Minibinder design against an Acetobacteraceae DUF2147 domain-containing protein

The binder covered a largely hydrophobic stretch of strands on the DUF2147 domain-containing protein from Acetobacteraceae, together with neighbouring charged and nonpolar loops. All structures and outcomes here were predicted by computation, and binding was never measured.

Target sequence: MHALTADNFRRATFALFALAAADVSSASAQQEVANATPTAAPLDPGTLGGLWLSEKHDGVFSIRSCGDTICGALVGMQYDGPEIPRGKHGQSECGLTMLTDFRPGDDASGRWEGHILDPDSDKTYDAQIWSPRPNVMKLRGYVGIPLFGQTQTWTRYSGPIGAACKLPENP

Starting binder, 68 residues: SNIVRFNLDPNDDSLTVEDLEKVIIDKIEYLEENIDDLSDEEIKILLEEIKKFAEKLKEKREEDRRRR

The binder's N-terminal loop lay along the target's strands, making backbone hydrogen bonds and presenting I3, V4, F6 and L8. Its first helix placed D26 and Y30 against target R140, and its second met target L147 and F148.

1. L8K with E49D ranked far worse than the starting design. Binder L8 had rested against target Y125, G149 and Q150, whereas lysine only grazed Q150, and several of the loop's backbone hydrogen bonds disappeared. Binder residue 49 remained marginal, so placing a charge in leucine's nonpolar seat was the likelier cause.

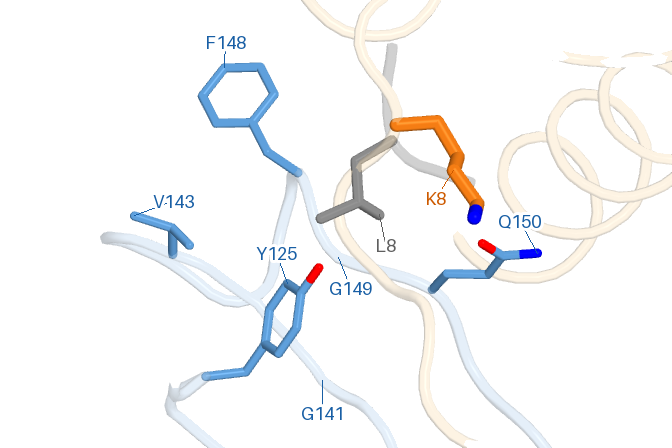
L8K near target Y125, G149 and Q150, with the old side chain gray, the new one orange and target residues blue. Throughout, dashed lines are the polar contacts of just the one model drawn; only those that persist from model to model count as bonds in the text.

2. V4K and D26S brought a large predicted loss. Binder V4 had sat against target M98, I116 and D118, while D26 formed a salt bridge with target R140. The variant could not be placed reliably, so losing either the nonpolar contact or the charge pair might have been responsible.

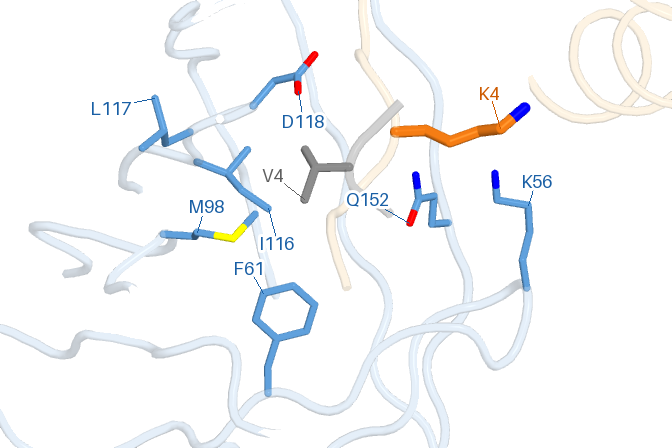
V4K, laid onto the earlier design's pose, near target M98, I116 and D118.

3. With V4Y and L46I, the modelled interaction got much weaker. Tyrosine met target F61, M98 and P119 but left I116 and D118, and binder S1 and N2 lost hydrogen bonds. Binder residue 46 still touched target L147, suggesting that the trouble was the bulky ring displacing the loop.

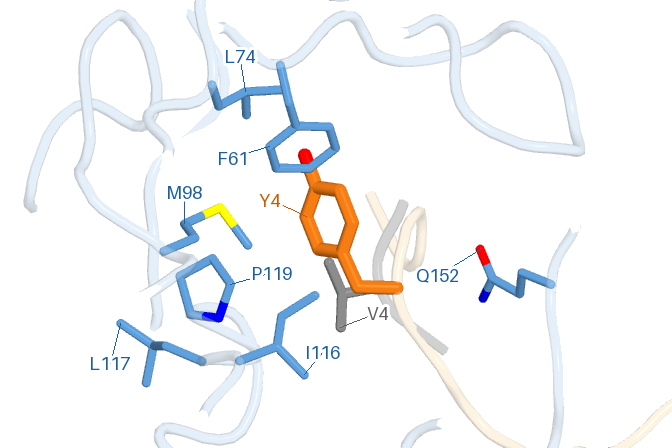
V4Y among target F61, M98, I116 and P119.

4. K22R plus K52L ranked better and became the running best. Binder K22 had lacked a steady partner, but arginine formed a salt bridge with target E55 and a hydrogen bond to the T151 backbone. These may have helped, although K52L could have acted indirectly despite making no consistent target contact.

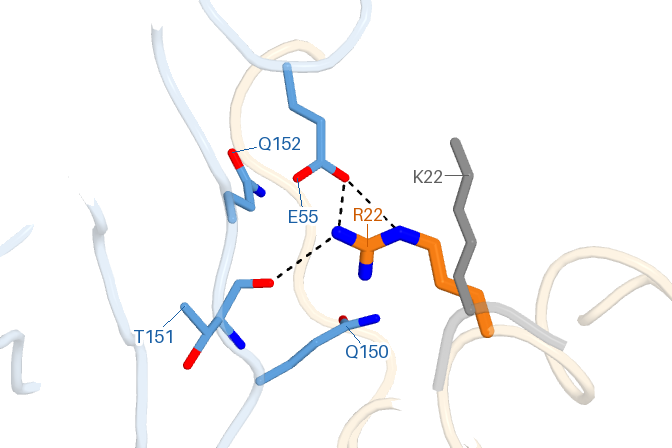
K22R beside target E55 and T151.

5. D26Y and E42V ranked far below the running best. Binder D26 had engaged target R140, Q150 and the T151 backbone, and binder E42 had leaned on target L147. No dependable pose emerged. Replacing a small, paired acid with a large neutral ring was a plausible but unproven cause.

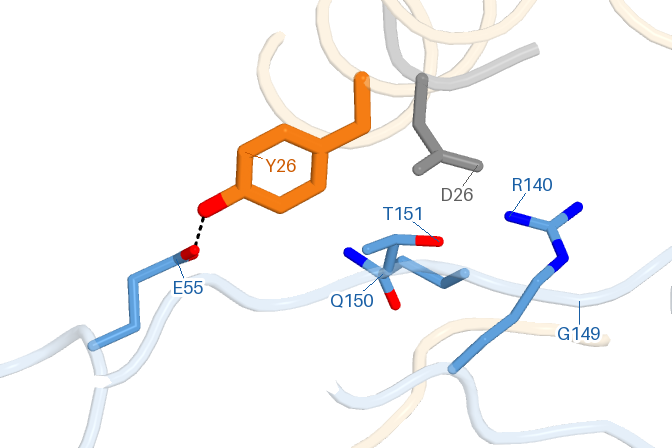
D26Y with target R140, Q150 and T151.

6. R22K and E49M gave a predicted gain and were carried forward alongside K52L. Restoring lysine gave up the salt bridge to target E55, which was evidently dispensable. Methionine lay against target F148 as glutamate had, probably suiting the aromatic ring better. Binder K27 also gained a hydrogen bond to the target's G149 backbone, though close to the like charge of R140.

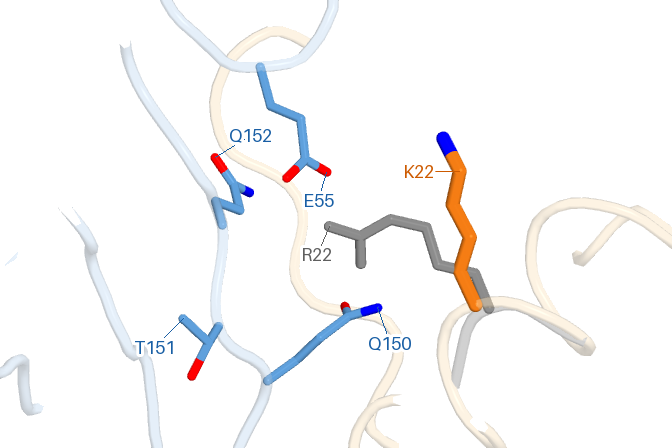
R22K near target E55, Q150 and T151.

7. V4L with E42Q left the ranking about the same, and neither was kept. Leucine retained target M98 and I116 and exchanged D118 for F61 and W154, suggesting room for a slightly larger aliphatic group. Glutamine touched target L147 just as glutamate had.

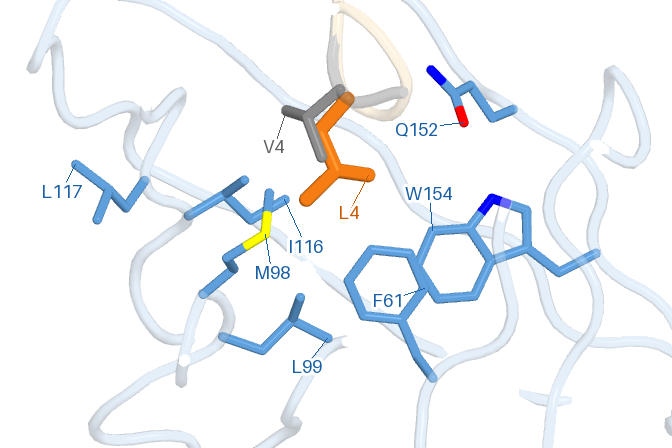
V4L among target F61, M98, I116 and W154.

8. I3K and Y30V made the modelled interaction much weaker. Lysine gained a salt bridge with target E93 but left G59 and F61. Valine only brushed target R140 and L147, where tyrosine had covered both, along with P146, and hydrogen-bonded to the L147 backbone. The new charge pair apparently could not repay the lost packing.

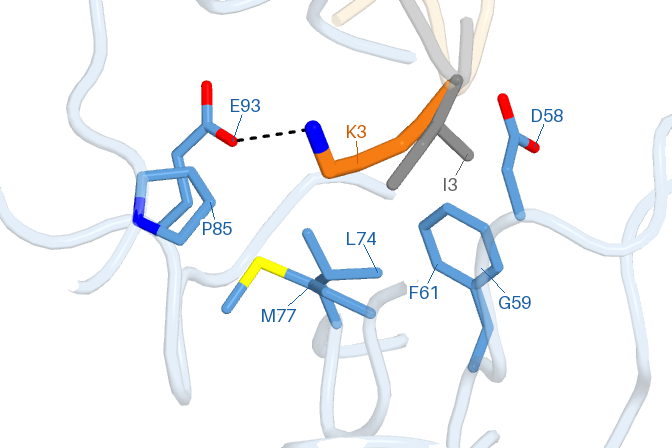
I3K near target F61, L74, M77 and E93.

9. R5T together with K27I produced a large predicted loss. The hydrogen bonds from the binder's R5 backbone to target Q152 and from binder K27 to the target's G149 backbone both vanished. Binder D26 also lost its bonds to target R140 and T151, so the damage may have spread through the first helix.

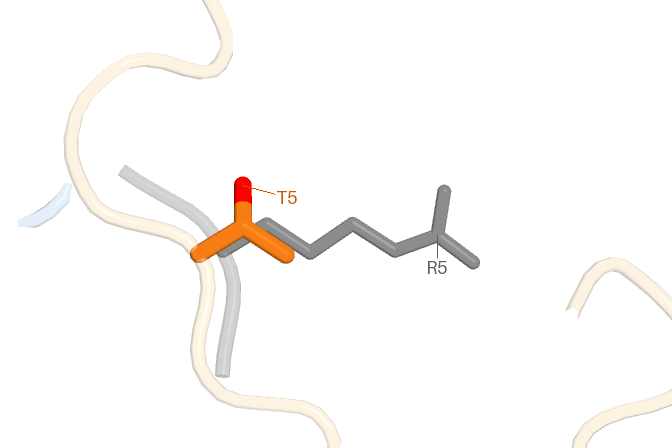
R5T, with the old binder laid onto the new pose and no target residue near enough to draw.

10. F6S and L38N ranked far worse. Binder F6 had nestled among target I116, Y125, L139, G141, Q150 and Q152. Serine left that site, the pose shifted, and binder V4 lost contacts too. Since binder L38 had only skimmed target L147, removing the large hydrophobic group at position 6 probably mattered more.

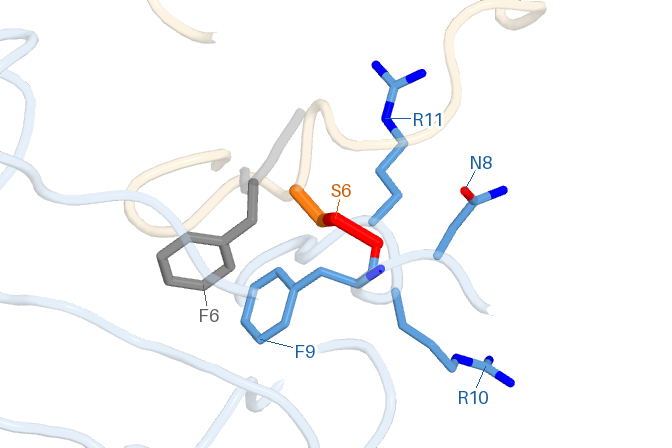
F6S near target N8, F9, R10 and R11, with the old binder laid onto the new pose.

11. After F6Y and L8M, the modelled interaction got weaker. Tyrosine kept target Y125, G141 and Q150 but lost I116, L139 and Q152, while methionine lost Y125. The binder's R5 backbone also released target Q152. A hydroxyl may have suited this nonpolar site poorly, or methionine may have fitted less well than leucine.

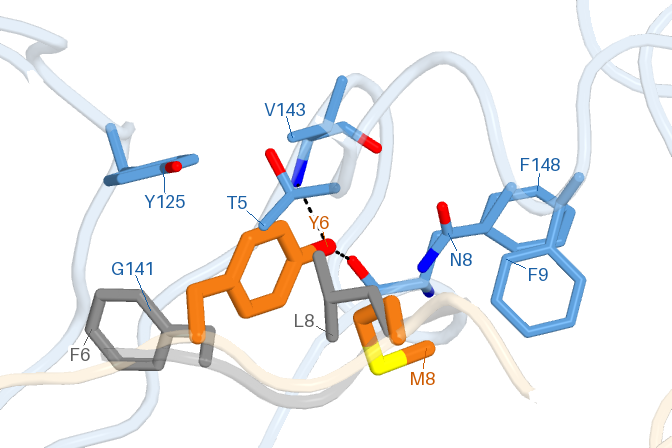
F6Y and L8M near target Y125, G141 and F148, with the old binder laid onto the new pose.

12. F6L with E42D ranked about level with the running best, which stayed in place. Leucine retained only target Y125 and G141, and binder R5 again lost its hydrogen bond. Aspartate still met target L147. Hydrophobic character at position 6 thus seemed to matter more than each individual contact.

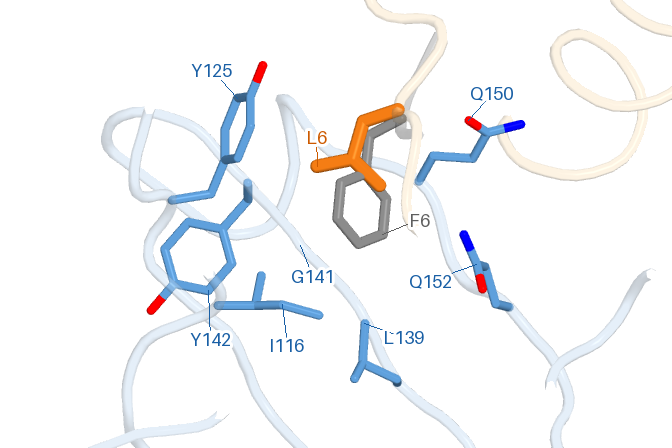
F6L among target I116, Y125, L139 and G141.

13. V4I and D26S led to a large predicted loss. Isoleucine kept valine's partners and added target F61 and W154. Serine preserved the hydrogen bond to the target's T151 backbone but lost the R140 salt bridge and Q150 contact. With leucine already tolerated at binder position 4, the missing acid was the stronger suspect.

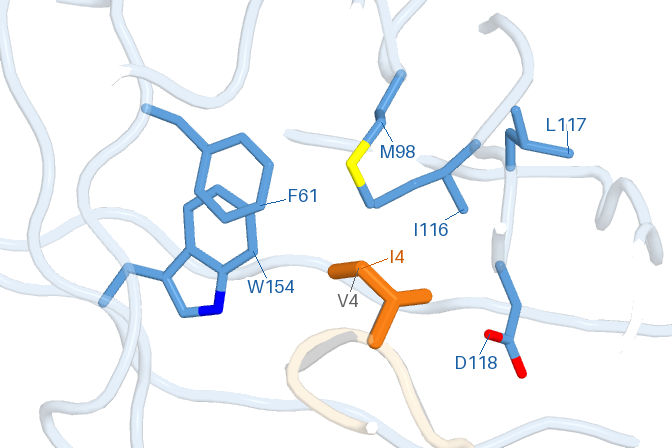
V4I among target F61, M98, I116 and W154.

14. I3Y plus L38Y ranked worse. Binder Y3 kept isoleucine's partners and added target M98 and a hydrogen bond to E93, while binder Y38 reached target I145 and L147. However, binder S1 lost its hydrogen bonds to target E93, which may have outweighed the added contacts.

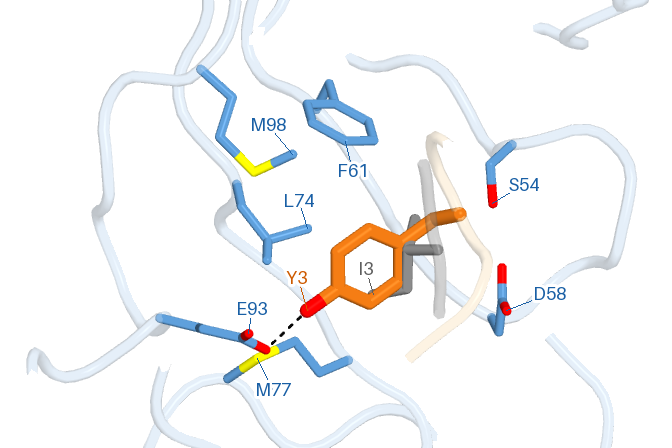
I3Y near target F61, L74, E93 and M98.

15. K22E and E42A made little predicted difference and were not retained. Binder E22 formed a salt bridge with target K56, as did binder E18, but it also approached the negative target E55, so attraction and repulsion may have cancelled. Alanine scarcely reached target L147, at no evident cost.

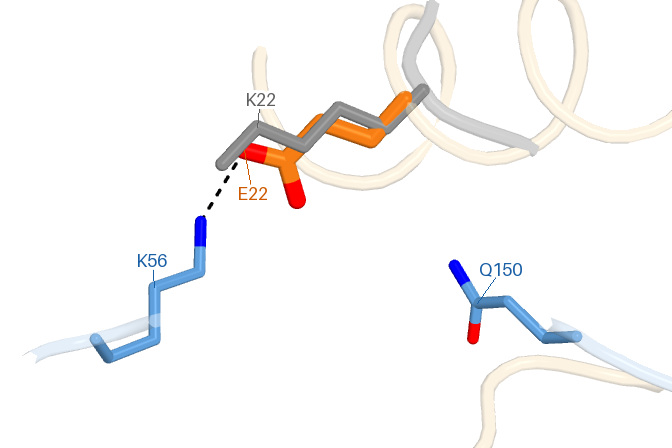
K22E beside target K56 and Q150.

16. I3H with L38V weakened the modelled interaction. Histidine hydrogen-bonded to target E93 and the D58 backbone but lost G59 and F61, while valine gave up only a faint contact with target L147. As with lysine at binder position 3, polar bonds seemed a poor substitute for isoleucine's fit.

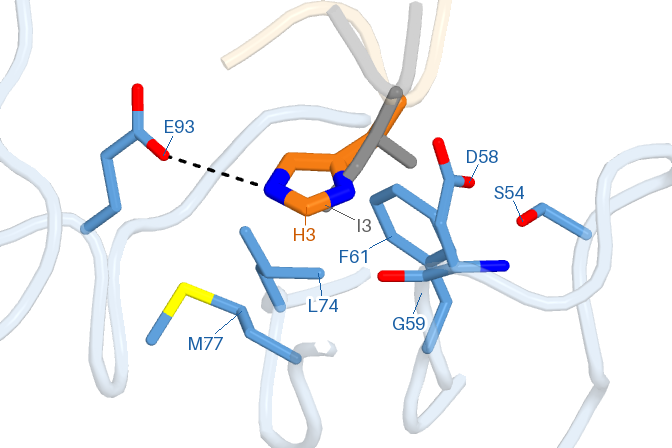
I3H near target D58, L74, M77 and E93.

The overall best was the design from step 6, which differed from the start only by E49M and K52L. It ranked far better than the start, and its interface was predicted with confidence.

Final binder: SNIVRFNLDPNDDSLTVEDLEKVIIDKIEYLEENIDDLSDEEIKILLEMIKLFAEKLKEKREEDRRRR

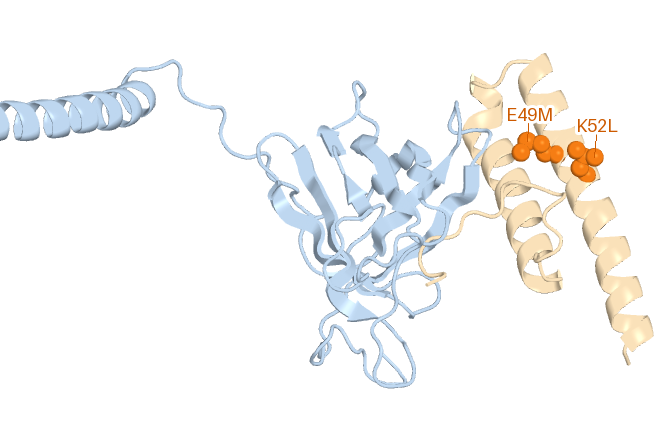
The final complex, with the target pale blue, the binder pale orange and the side chains changed by E49M and K52L as orange spheres.

The predictions favored an interface carried by the binder's N-terminal loop and first helix, although paired changes left each position's role an inference. The loop did best with isoleucine at 3, valine or leucine at 4, phenylalanine or leucine at 6, and leucine at 8, with S1 bonded to target E93. The helices did best with aspartate at 26 facing target R140, tyrosine at 30 over target P146 and L147, and methionine at 49 against target F148. Binder R5, K27 and L52 were worth retaining, while positions 22 and 42 tolerated variety. The predictions argued against charged or polar side chains, including tyrosine, at the loop's hydrophobic positions, against shrinking residue 30, and against removing the acid at 26.